The target was a type II toxin-antitoxin system RelE/ParE family toxin from Bacteroidota.

Target sequence: MDYIIEFADKAQFELFDGWSWYEMQQTGLGNRFEDEVYKKIEQVRKNPLFYMVVGKHRQANTEVFPYVIVFRIEKKRNVIWIASIFHTSRHPKRKNR

Starting antibody Fv, with VH and VL each numbered sequentially: VH: EVQLQESGPSLVKPSQTLSLTCSVTGDSSTTRKLNWIRKFPGNKLEYMGYIKLFGMTLYNPSLKSRISITRDTSKNQYYLQLNSVTTEDTATYYCARQDGSASMAYWGQGTTLTVSS VL: DVLMTQTPLSLPVSLGDQASISCRSSQSVVNSNGATFLEWYLQKPGQSPKLLIYKISERFSGVPDRFSGSGSGTDFTLKISRVEAEDLGVYYCFQRTPYSFTFGAGTKLELK

This is the structural model for those sequences.
Amino acid sequence: MDYIIEFADKAQFELFDGWSWYEMQQTGLGNRFEDEVYKKIEQVRKNPLFYMVVGKHRQANTEVFPYVIVFRIEKKRNVIWIASIFHTSRHPKRKNR
Amino acid sequence: EVQLQESGPSLVKPSQTLSLTCSVTGDSSTTRKLNWIRKFPGNKLEYMGYIKLFGMTLYNPSLKSRISITRDTSKNQYYLQLNSVTTEDTATYYCARQDGSASMAYWGQGTTLTVSS
Amino acid sequence: DVLMTQTPLSLPVSLGDQASISCRSSQSVVNSNGATFLEWYLQKPGQSPKLLIYKISERFSGVPDRFSGSGSGTDFTLKISRVEAEDLGVYYCFQRTPYSFTFGAGTKLELK
């Protein structure tokens, strides 16, 4: 059974900020960033236990862009909750929130 | 080439639920936003909301209690549901899809829906 | 919520005139990283809206170079250097931020 993906408001805003940053560097680059985030989220959905526990959550890195996806598994709801999507070098203090 | 087409009833009674379908053909990316927009009599446009990959949605706050946007990826179809309609919901409804940085680059032809008893 | 105010609401022109349409937001639409996503759309009679300009000043594919966009912060302008018959219709500005997606009320460009 595949998990349902849900996003915290914080994660949605962080995804938009990342998209807009890359789109300002070059048209189309923001879409590539989003595609890489979605690709990683799909990998997480298929095998969420593969990713190490860090604090109260698990973390998965995107492959091309330096972003971390912070998530948890809510087994009773069959949901993977995406708590945060942040750039490690821009906001190192926030990566475990 | 990406093409969008809205379909659904042209008349709905007050207090009922409006249900519309947007069918997408051609090159379509499910990772991009599919937006719903409506045009009122008098030419005012209102942004209603979007859906994108993993069912992530954003709704206009004025509609948030009544609106639902969903999709069926196997059919490449998107659905708009608006509950508890009134005559103020009479409008032409459009779906539109993102391309790159452009929020609504491809538009459907629109479908006019009248709310009347 | 961000209110977008367009002026004028009606703009009568002769063919060949320059036209200028203003759009003002009730608050800054500059995102936290400095980006502004301000767009202009045209709806001709009997047609769906069409994108003209995105990111304040970028012309969408196929849009003639007589259309130009400018502005910053809360004040934005669409200019048409020489109005042609195919340019007649209603022009809308549109802004998006993470929390708000709003259209202006529209400006009807019409023959005198």

All structures and binding effects described here were computed, and none was measured.

The first mutant changed VH Leu53 to Phe, VH Ser101 to Asn, VL Ala35 to Val and VL Phe37 to Tyr. The original residues contacted, respectively, target Tyr38, Glu23, Met24 and the helical patch of Phe16, Trp19 and Ser20. By the model's reckoning, the mutant bound more weakly than the starting design, which remained the current lead. VH Phe53 reached more of the target and VL Tyr37 hydrogen-bonded to target Ser20. However, VH Asn101 did not keep the serine's hydrogen bonds to target Glu23, and VL Lys55 lost its own to target Glu23 and Thr27. These polar losses may have outweighed the added packing.

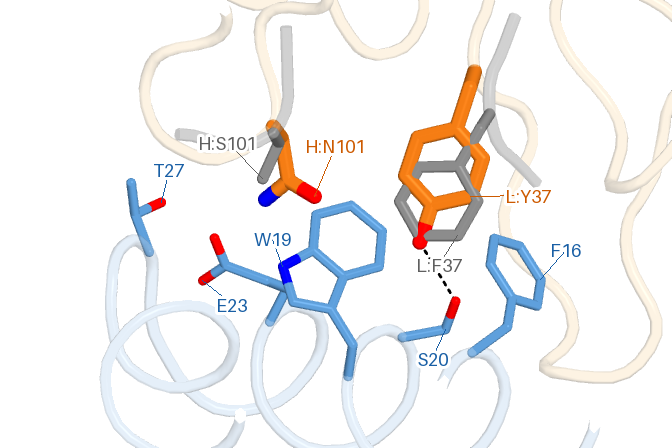
VL Phe37 to Tyr and VH Ser101 to Asn near target Phe16, Trp19, Ser20 and Glu23, with old side chains gray, new ones orange and target residues blue. Throughout, dashed lines are the polar contacts of just the one model drawn; the text counts only contacts that most of the models share.

VH Thr31, which hydrogen-bonded to target Asp35 and packed against Tyr38, was next changed to Ser. This mutant was predicted to bind about as well as the current lead and was not retained. Serine kept both interactions, suggesting that the threonine methyl group contributed little.

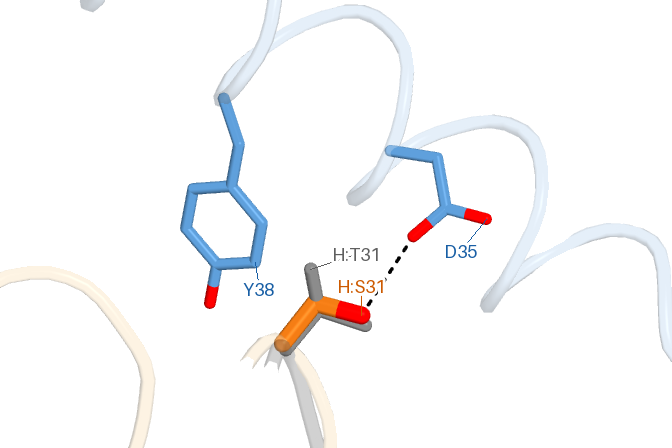
VH Thr31 to Ser beside target Asp35 and Tyr38.

VH Thr31 to Ser was then combined with VH Leu34 to Trp, Met56 to Gln and Asp99 to Lys. Of the added positions, only VH Met56 had steady contacts, with target Phe7 and Gln12. For predicted binding, the set was neutral, and it was dropped. VH Gln56 stayed against target Phe7 and hydrogen-bonded to Tyr38, while VH Trp34 and Lys99 made little or no contact, which may explain their tolerance.

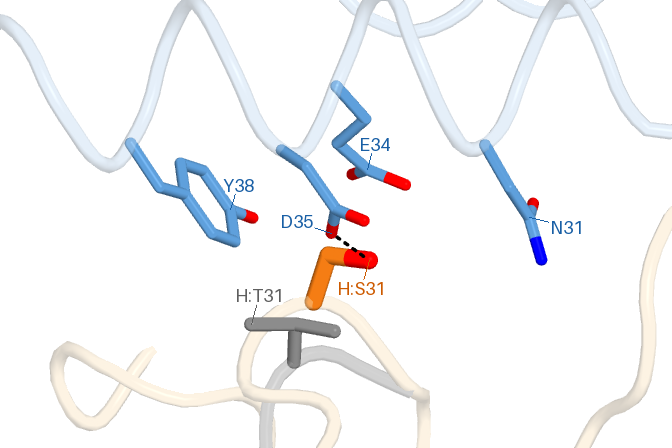
VH Thr31 to Ser with target Asn31, Glu34, Asp35 and Tyr38.

Another mutant changed VH Lys52 to Arg, Leu53 to Met and Phe54 to His, plus VL Ser32 to Pro. VH Lys52 formed a salt bridge with target Glu34, VH Leu53 lay against target Tyr38, and VH Phe54 nestled among target Ile5, Phe7, Tyr38, Ile41 and Glu42. VL Ser32 only grazed target Asp17. Modelled in complex, the mutant appeared to be a weaker binder and was discarded. VH Arg52 preserved the salt bridge, but VH His54 kept only Tyr38 from that target cluster and hydrogen-bonded to Asp35. The polar ring probably suited this largely hydrophobic site poorly.

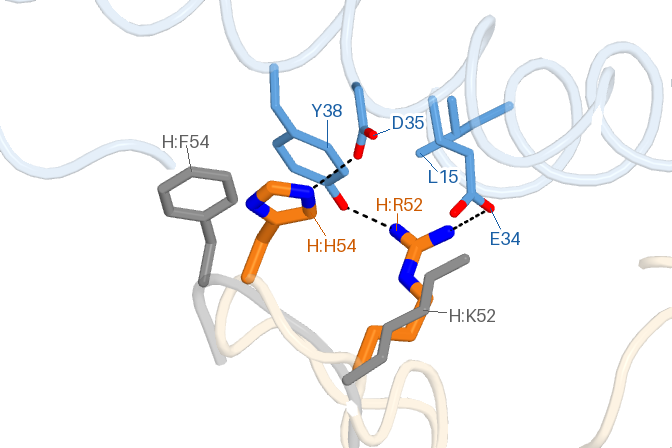
VH Phe54 to His and Lys52 to Arg near target Leu15, Glu34, Asp35 and Tyr38, with the old binder laid onto the new pose.

VH Ser101 to Asp was paired with VL Lys55 to Gln. Both original residues hydrogen-bonded to target Glu23, the lysine through the target backbone, and the lysine also bonded to target Thr27. Once these substitutions were made, the predicted interaction was undermined, and the current lead stood. VH Asp101 placed a negative charge beside target Glu23, and VL Gln55 hardly reached it. Charge repulsion and the lost hydrogen bonds were both plausible causes.

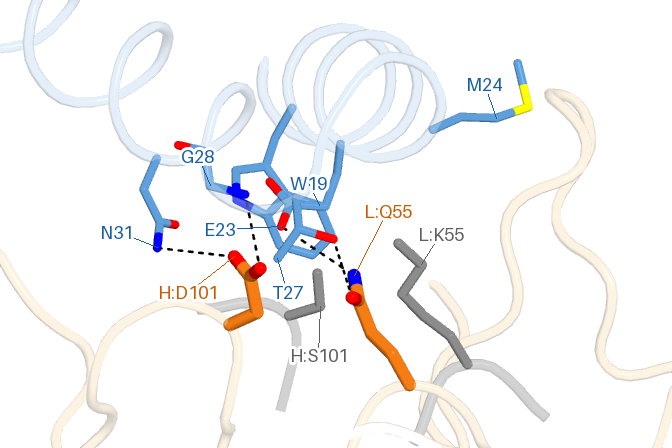
VH Ser101 to Asp and VL Lys55 to Gln around target Glu23, Met24 and Thr27.

The next substitutions were VH Arg32 to Gly, VH Leu53 to Trp, VL Asn31 to Phe and VL Ala35 to Ile. VH Arg32 formed a salt bridge with target Asp35 and touched target Asn31; the others packed against target Tyr38, Phe16 and Met24, respectively. The computed result was a large loss of affinity, and the mutant was rejected. No reliable pose emerged, so contacts could not explain it. Removing a salt bridge while enlarging other interface side chains may have prevented a good fit.

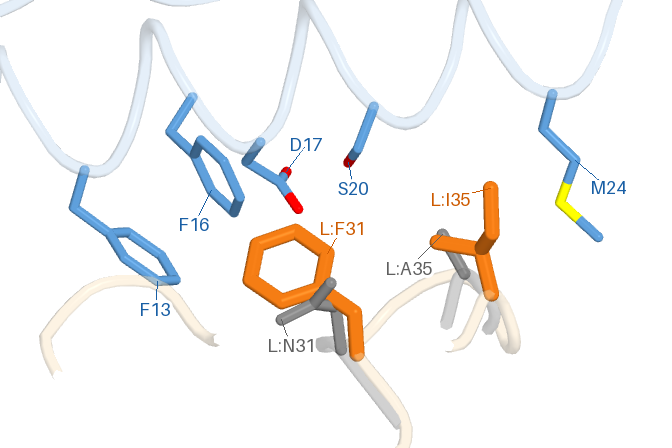
VL Asn31 to Phe and Ala35 to Ile with target Phe16, Asp17, Ser20 and Met24.

A further mutant carried VH Lys52 to Met, Leu53 to Val and Phe54 to Lys, with VL Ser32 to Tyr. The VH residues engaged target Glu34, Tyr38 and the hydrophobic cluster, while the serine lay near target Asp17. The model rated it below the current lead, which was kept. VL Tyr32 gained packing against target Phe13 and Asp17, but VH Met52 could not form the salt bridge, VH Val53 lost contact and VH Lys54 merely brushed target Tyr38. As with histidine, a polar residue at VH 54 seemed unable to occupy the cluster.

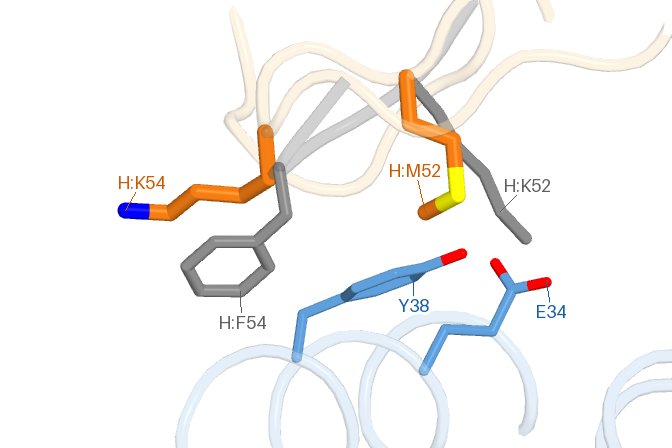
VH Phe54 to Lys and Lys52 to Met near target Glu34 and Tyr38, with the old binder laid onto the new pose.

VH Ala102, a CDR-H3 residue without steady target contact, was changed to Pro. The mutant was predicted to bind better and became the current lead. VH Pro102 packed against target Trp19 and Glu23, and VH Arg32 gained a salt bridge to target Glu34, although VH Ser101 loosened from target Glu23. Proline restricts the backbone, so it may have steadied the loop as well as adding nonpolar surface.

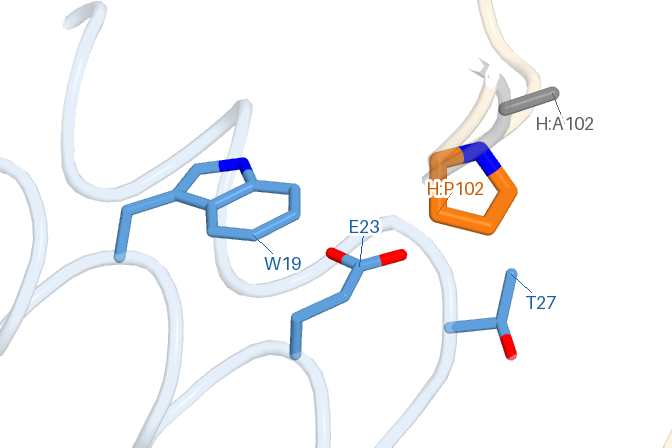
VH Ala102 to Pro with target Trp19, Glu23 and Thr27.

VH Leu53, which rested against target Tyr38, was changed to Ser. In terms of predicted binding, the substitution was neutral, and it was not adopted. Serine still touched target Tyr38, implying that a large hydrophobic side chain was unnecessary here.

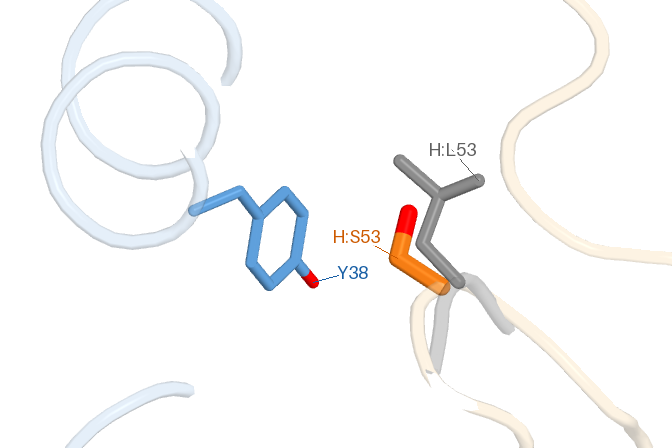
VH Leu53 to Ser beside target Tyr38.

VH Ser101 to Gly was tested with VL Asn31 to Met. In the current lead, the serine had no steady contact and the asparagine only skimmed target Phe16 and Ser20. In the modelled complex, the mutant appeared to bind more strongly, and it became the current lead. VL Met31 packed against both residues, and nearby VL Asn33 gained a hydrogen bond to target Asp17, while VH Gly101 made only glancing contacts. Flexible, nonpolar methionine plausibly suited the aromatic surface, but neither substitution was tested alone.

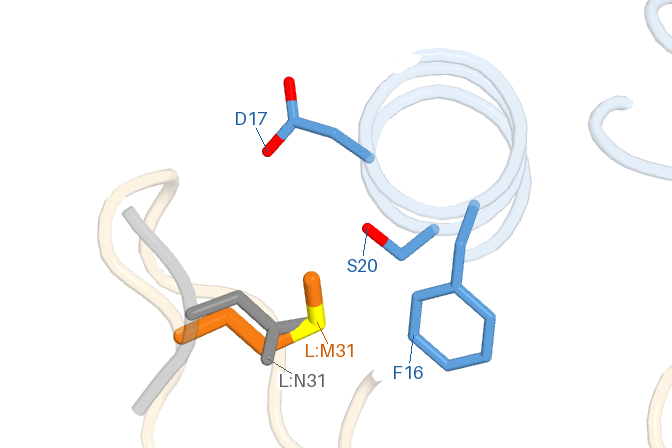
VL Asn31 to Met with target Phe16, Asp17 and Ser20.

The following mutant changed VH Phe54 to Leu, Thr57 to Val and Asp99 to Pro, plus VL Lys55 to Val. VH Phe54 occupied the hydrophobic cluster, VH Thr57 grazed target Gln12 and VH Asp99 had no steady contact. VL Lys55 engaged target Glu23, Met24 and Thr27. With these substitutions, the predicted interaction was greatly weakened, and none was retained. VH Leu54 kept most of the cluster but lost target Ile5, and VH Val57 gained a backbone hydrogen bond to target Gln12. VL Val55, short and nonpolar, lost all of the lysine's contacts. That loss was a likely contributor, although VH Pro99 might also have distorted CDR-H3.

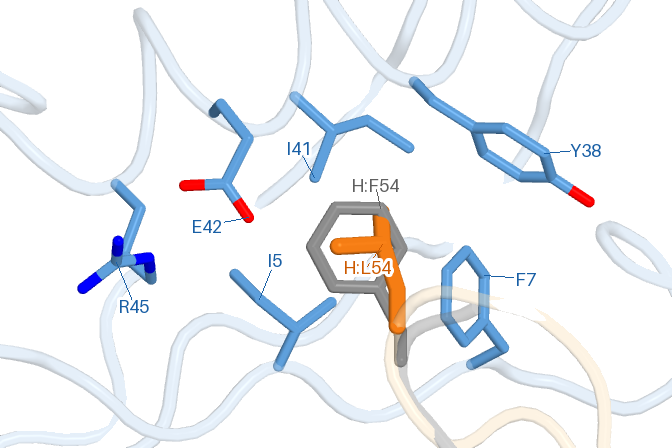
VH Phe54 to Leu among target Ile5, Phe7, Tyr38, Ile41 and Glu42.

VH Thr31 to Ser was next paired with VL Ala35 to Ser. The threonine now only brushed target Asp35 and Tyr38, and the alanine packed against target Ser20 and Met24. The calculation indicated no real difference in affinity, so the current lead stood. VH Ser31 made no steady contact, while VL Ser35 kept its packing and added a hydrogen bond to the backbone of target Ser20, apparently with little net benefit.

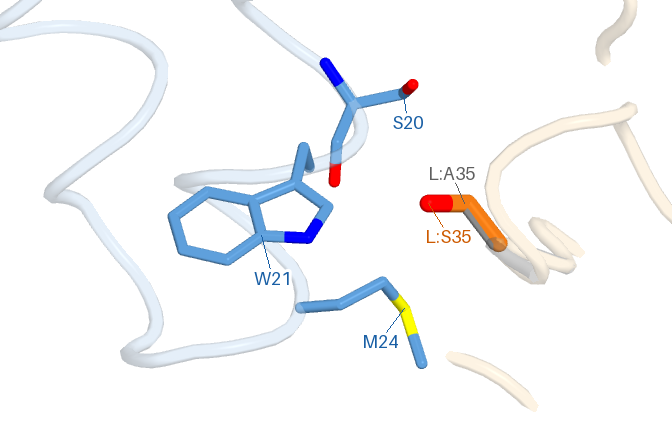
VL Ala35 to Ser with target Ser20, Trp21 and Met24.

VH Pro102 to Val was combined with VL Tyr99 to Arg. The proline showed no steady contact in this model of the current lead, and the tyrosine packed against target Phe13. By the model's estimate, the mutant was a weaker binder, and it was set aside. VH Val102 made no steady contact either, and VL Arg99 left target Phe13 and scarcely reached Asp9. Lost aromatic packing, a less constrained CDR-H3, or both could have been responsible.

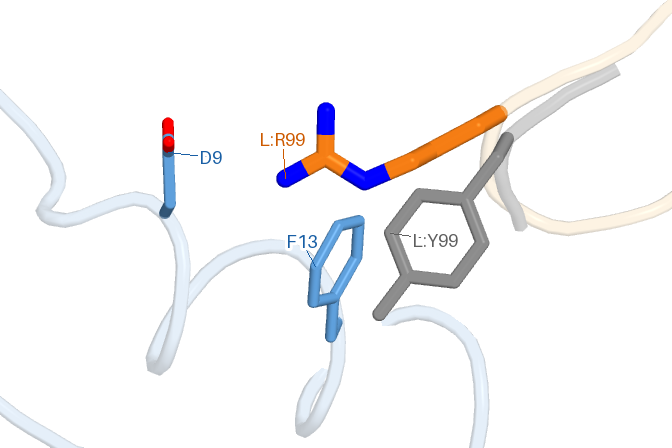
VL Tyr99 to Arg near target Asp9 and Phe13.

VH Arg32, which touched target Asn31 and formed a salt bridge with Asp35, was changed to Thr. The mutant was predicted to bind worse and was discarded. VH Thr32 made no steady contact, and a new hydrogen bond from VH Thr31 to target Asp35 evidently did not compensate. This single substitution suggested that the acidic patch favored a long, positively charged partner.

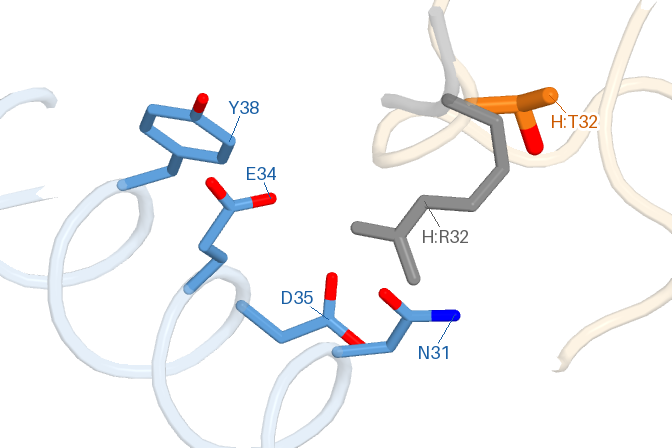
VH Arg32 to Thr with target Asn31, Glu34, Asp35 and Tyr38.

VL Ala35, lying against target Ser20 and Met24, was then changed to Ser alone. Its computed effect on binding was neutral, leaving the current lead unchanged. The hydrogen bond to the target Ser20 backbone reappeared, perhaps gaining no more than it cost to remove water from the hydroxyl.

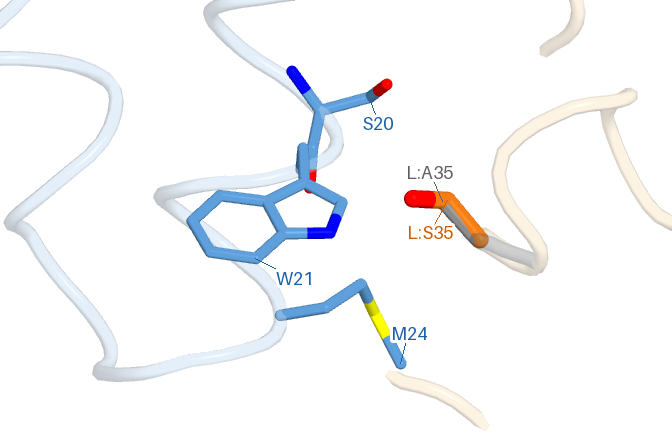
VL Ala35 to Ser beside target Ser20, Trp21 and Met24.

Another combination comprised VH Thr31 to Ser, Lys33 to Arg and Leu53 to Ser, with VL Ala35 to Ser. VH Lys33 had no steady contact, VH Thr31 grazed target Asp35 and Tyr38, VH Leu53 touched target Tyr38, and VL Ala35 met target Ser20 and Met24. Modelled with the target, the mutant appeared to be a stronger binder and became the current lead. VH Arg33 packed against target Trp19, both VH serines touched target Tyr38, and VL Ser35 again bonded to the target backbone. The serines had been neutral earlier, making arginine against the tryptophan ring an attractive explanation, but it was never isolated.

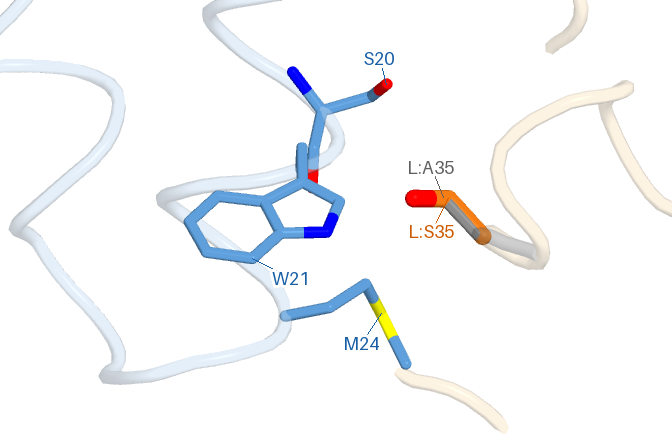
VL Ala35 to Ser in the combined mutant, with target Ser20, Trp21 and Met24.

VL Phe37, which packed against target Trp19, Ser20, Glu23 and Met24, was changed to Ile. After this substitution, the predicted interaction was preserved, and the current lead was kept. VL Ile37 retained only target Trp19 and Ser20, while VH Arg33 gained a salt bridge to target Glu34. An aromatic ring therefore seemed dispensable here.

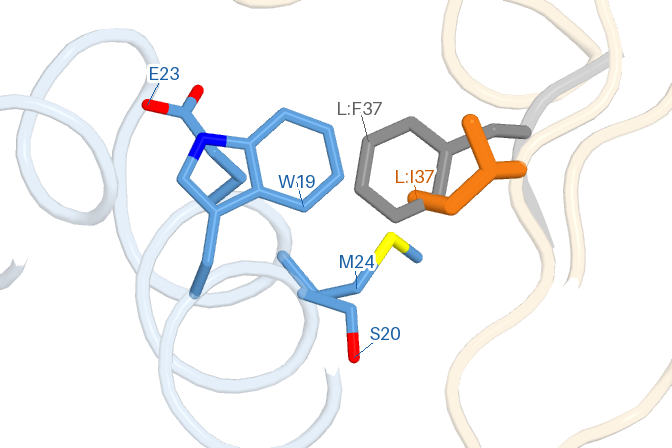
VL Phe37 to Ile with target Trp19, Ser20, Glu23 and Met24.

The best design overall carried VH Thr31 to Ser, Lys33 to Arg, Leu53 to Ser, Ser101 to Gly and Ala102 to Pro, with VL Asn31 to Met and Ala35 to Ser. It had a confidently modelled interface and was predicted to bind far better than the starting design.

Final sequence: VH: EVQLQESGPSLVKPSQTLSLTCSVTGDSSTSRRLNWIRKFPGNKLEYMGYIKSFGMTLYNPSLKSRISITRDTSKNQYYLQLNSVTTEDTATYYCARQDGGPSMAYWGQGTTLTVSS VL: DVLMTQTPLSLPVSLGDQASISCRSSQSVVMSNGSTFLEWYLQKPGQSPKLLIYKISERFSGVPDRFSGSGSGTDFTLKISRVEAEDLGVYYCFQRTPYSFTFGAGTKLELK

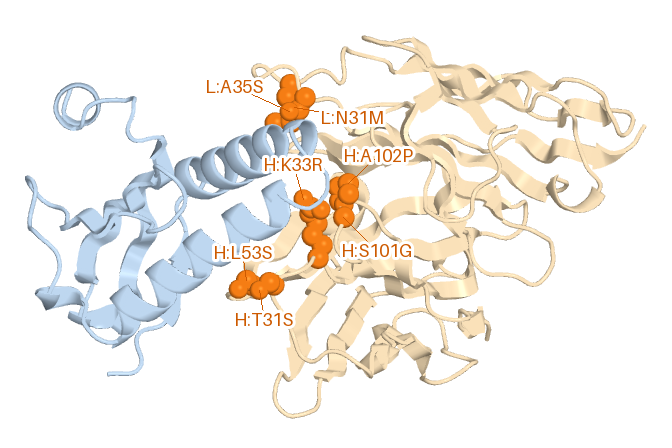
The final complex, with the target pale blue, the binder pale orange and side chains that differ from the start as orange spheres.

The predictions favored a binder that combined hydrophobic packing with positive charge. On VH, this meant Phe54 in the cluster around target Ile5, Phe7, Tyr38 and Ile41, with Arg32 and Lys52 facing acidic target Glu34 and Asp35. Near target Trp19 and Glu23, they favored a compact CDR-H3 with VH Pro102 and, less certainly, VH Gly101 and Arg33. On VL, the preferred arrangement placed nonpolar Met31, Phe37, Pro98 and Tyr99 along target Phe13, Phe16, Trp19 and Ser20, with Asn33 hydrogen-bonding to target Asp17 and Ser20, and Lys55 to target Glu23 and Thr27. Serine sufficed at VH 31, VH 53 and VL 35, as did isoleucine at VL 37.

The clearest change to avoid was replacing VH Arg32 with a short, uncharged residue. Mutants that replaced VH Phe54, VL Lys55 or VL Tyr99, put an acid beside target Glu23, or enlarged VH 53 and VL 35 together were also disfavored in the predictions, although each carried other substitutions that may have shared the responsibility.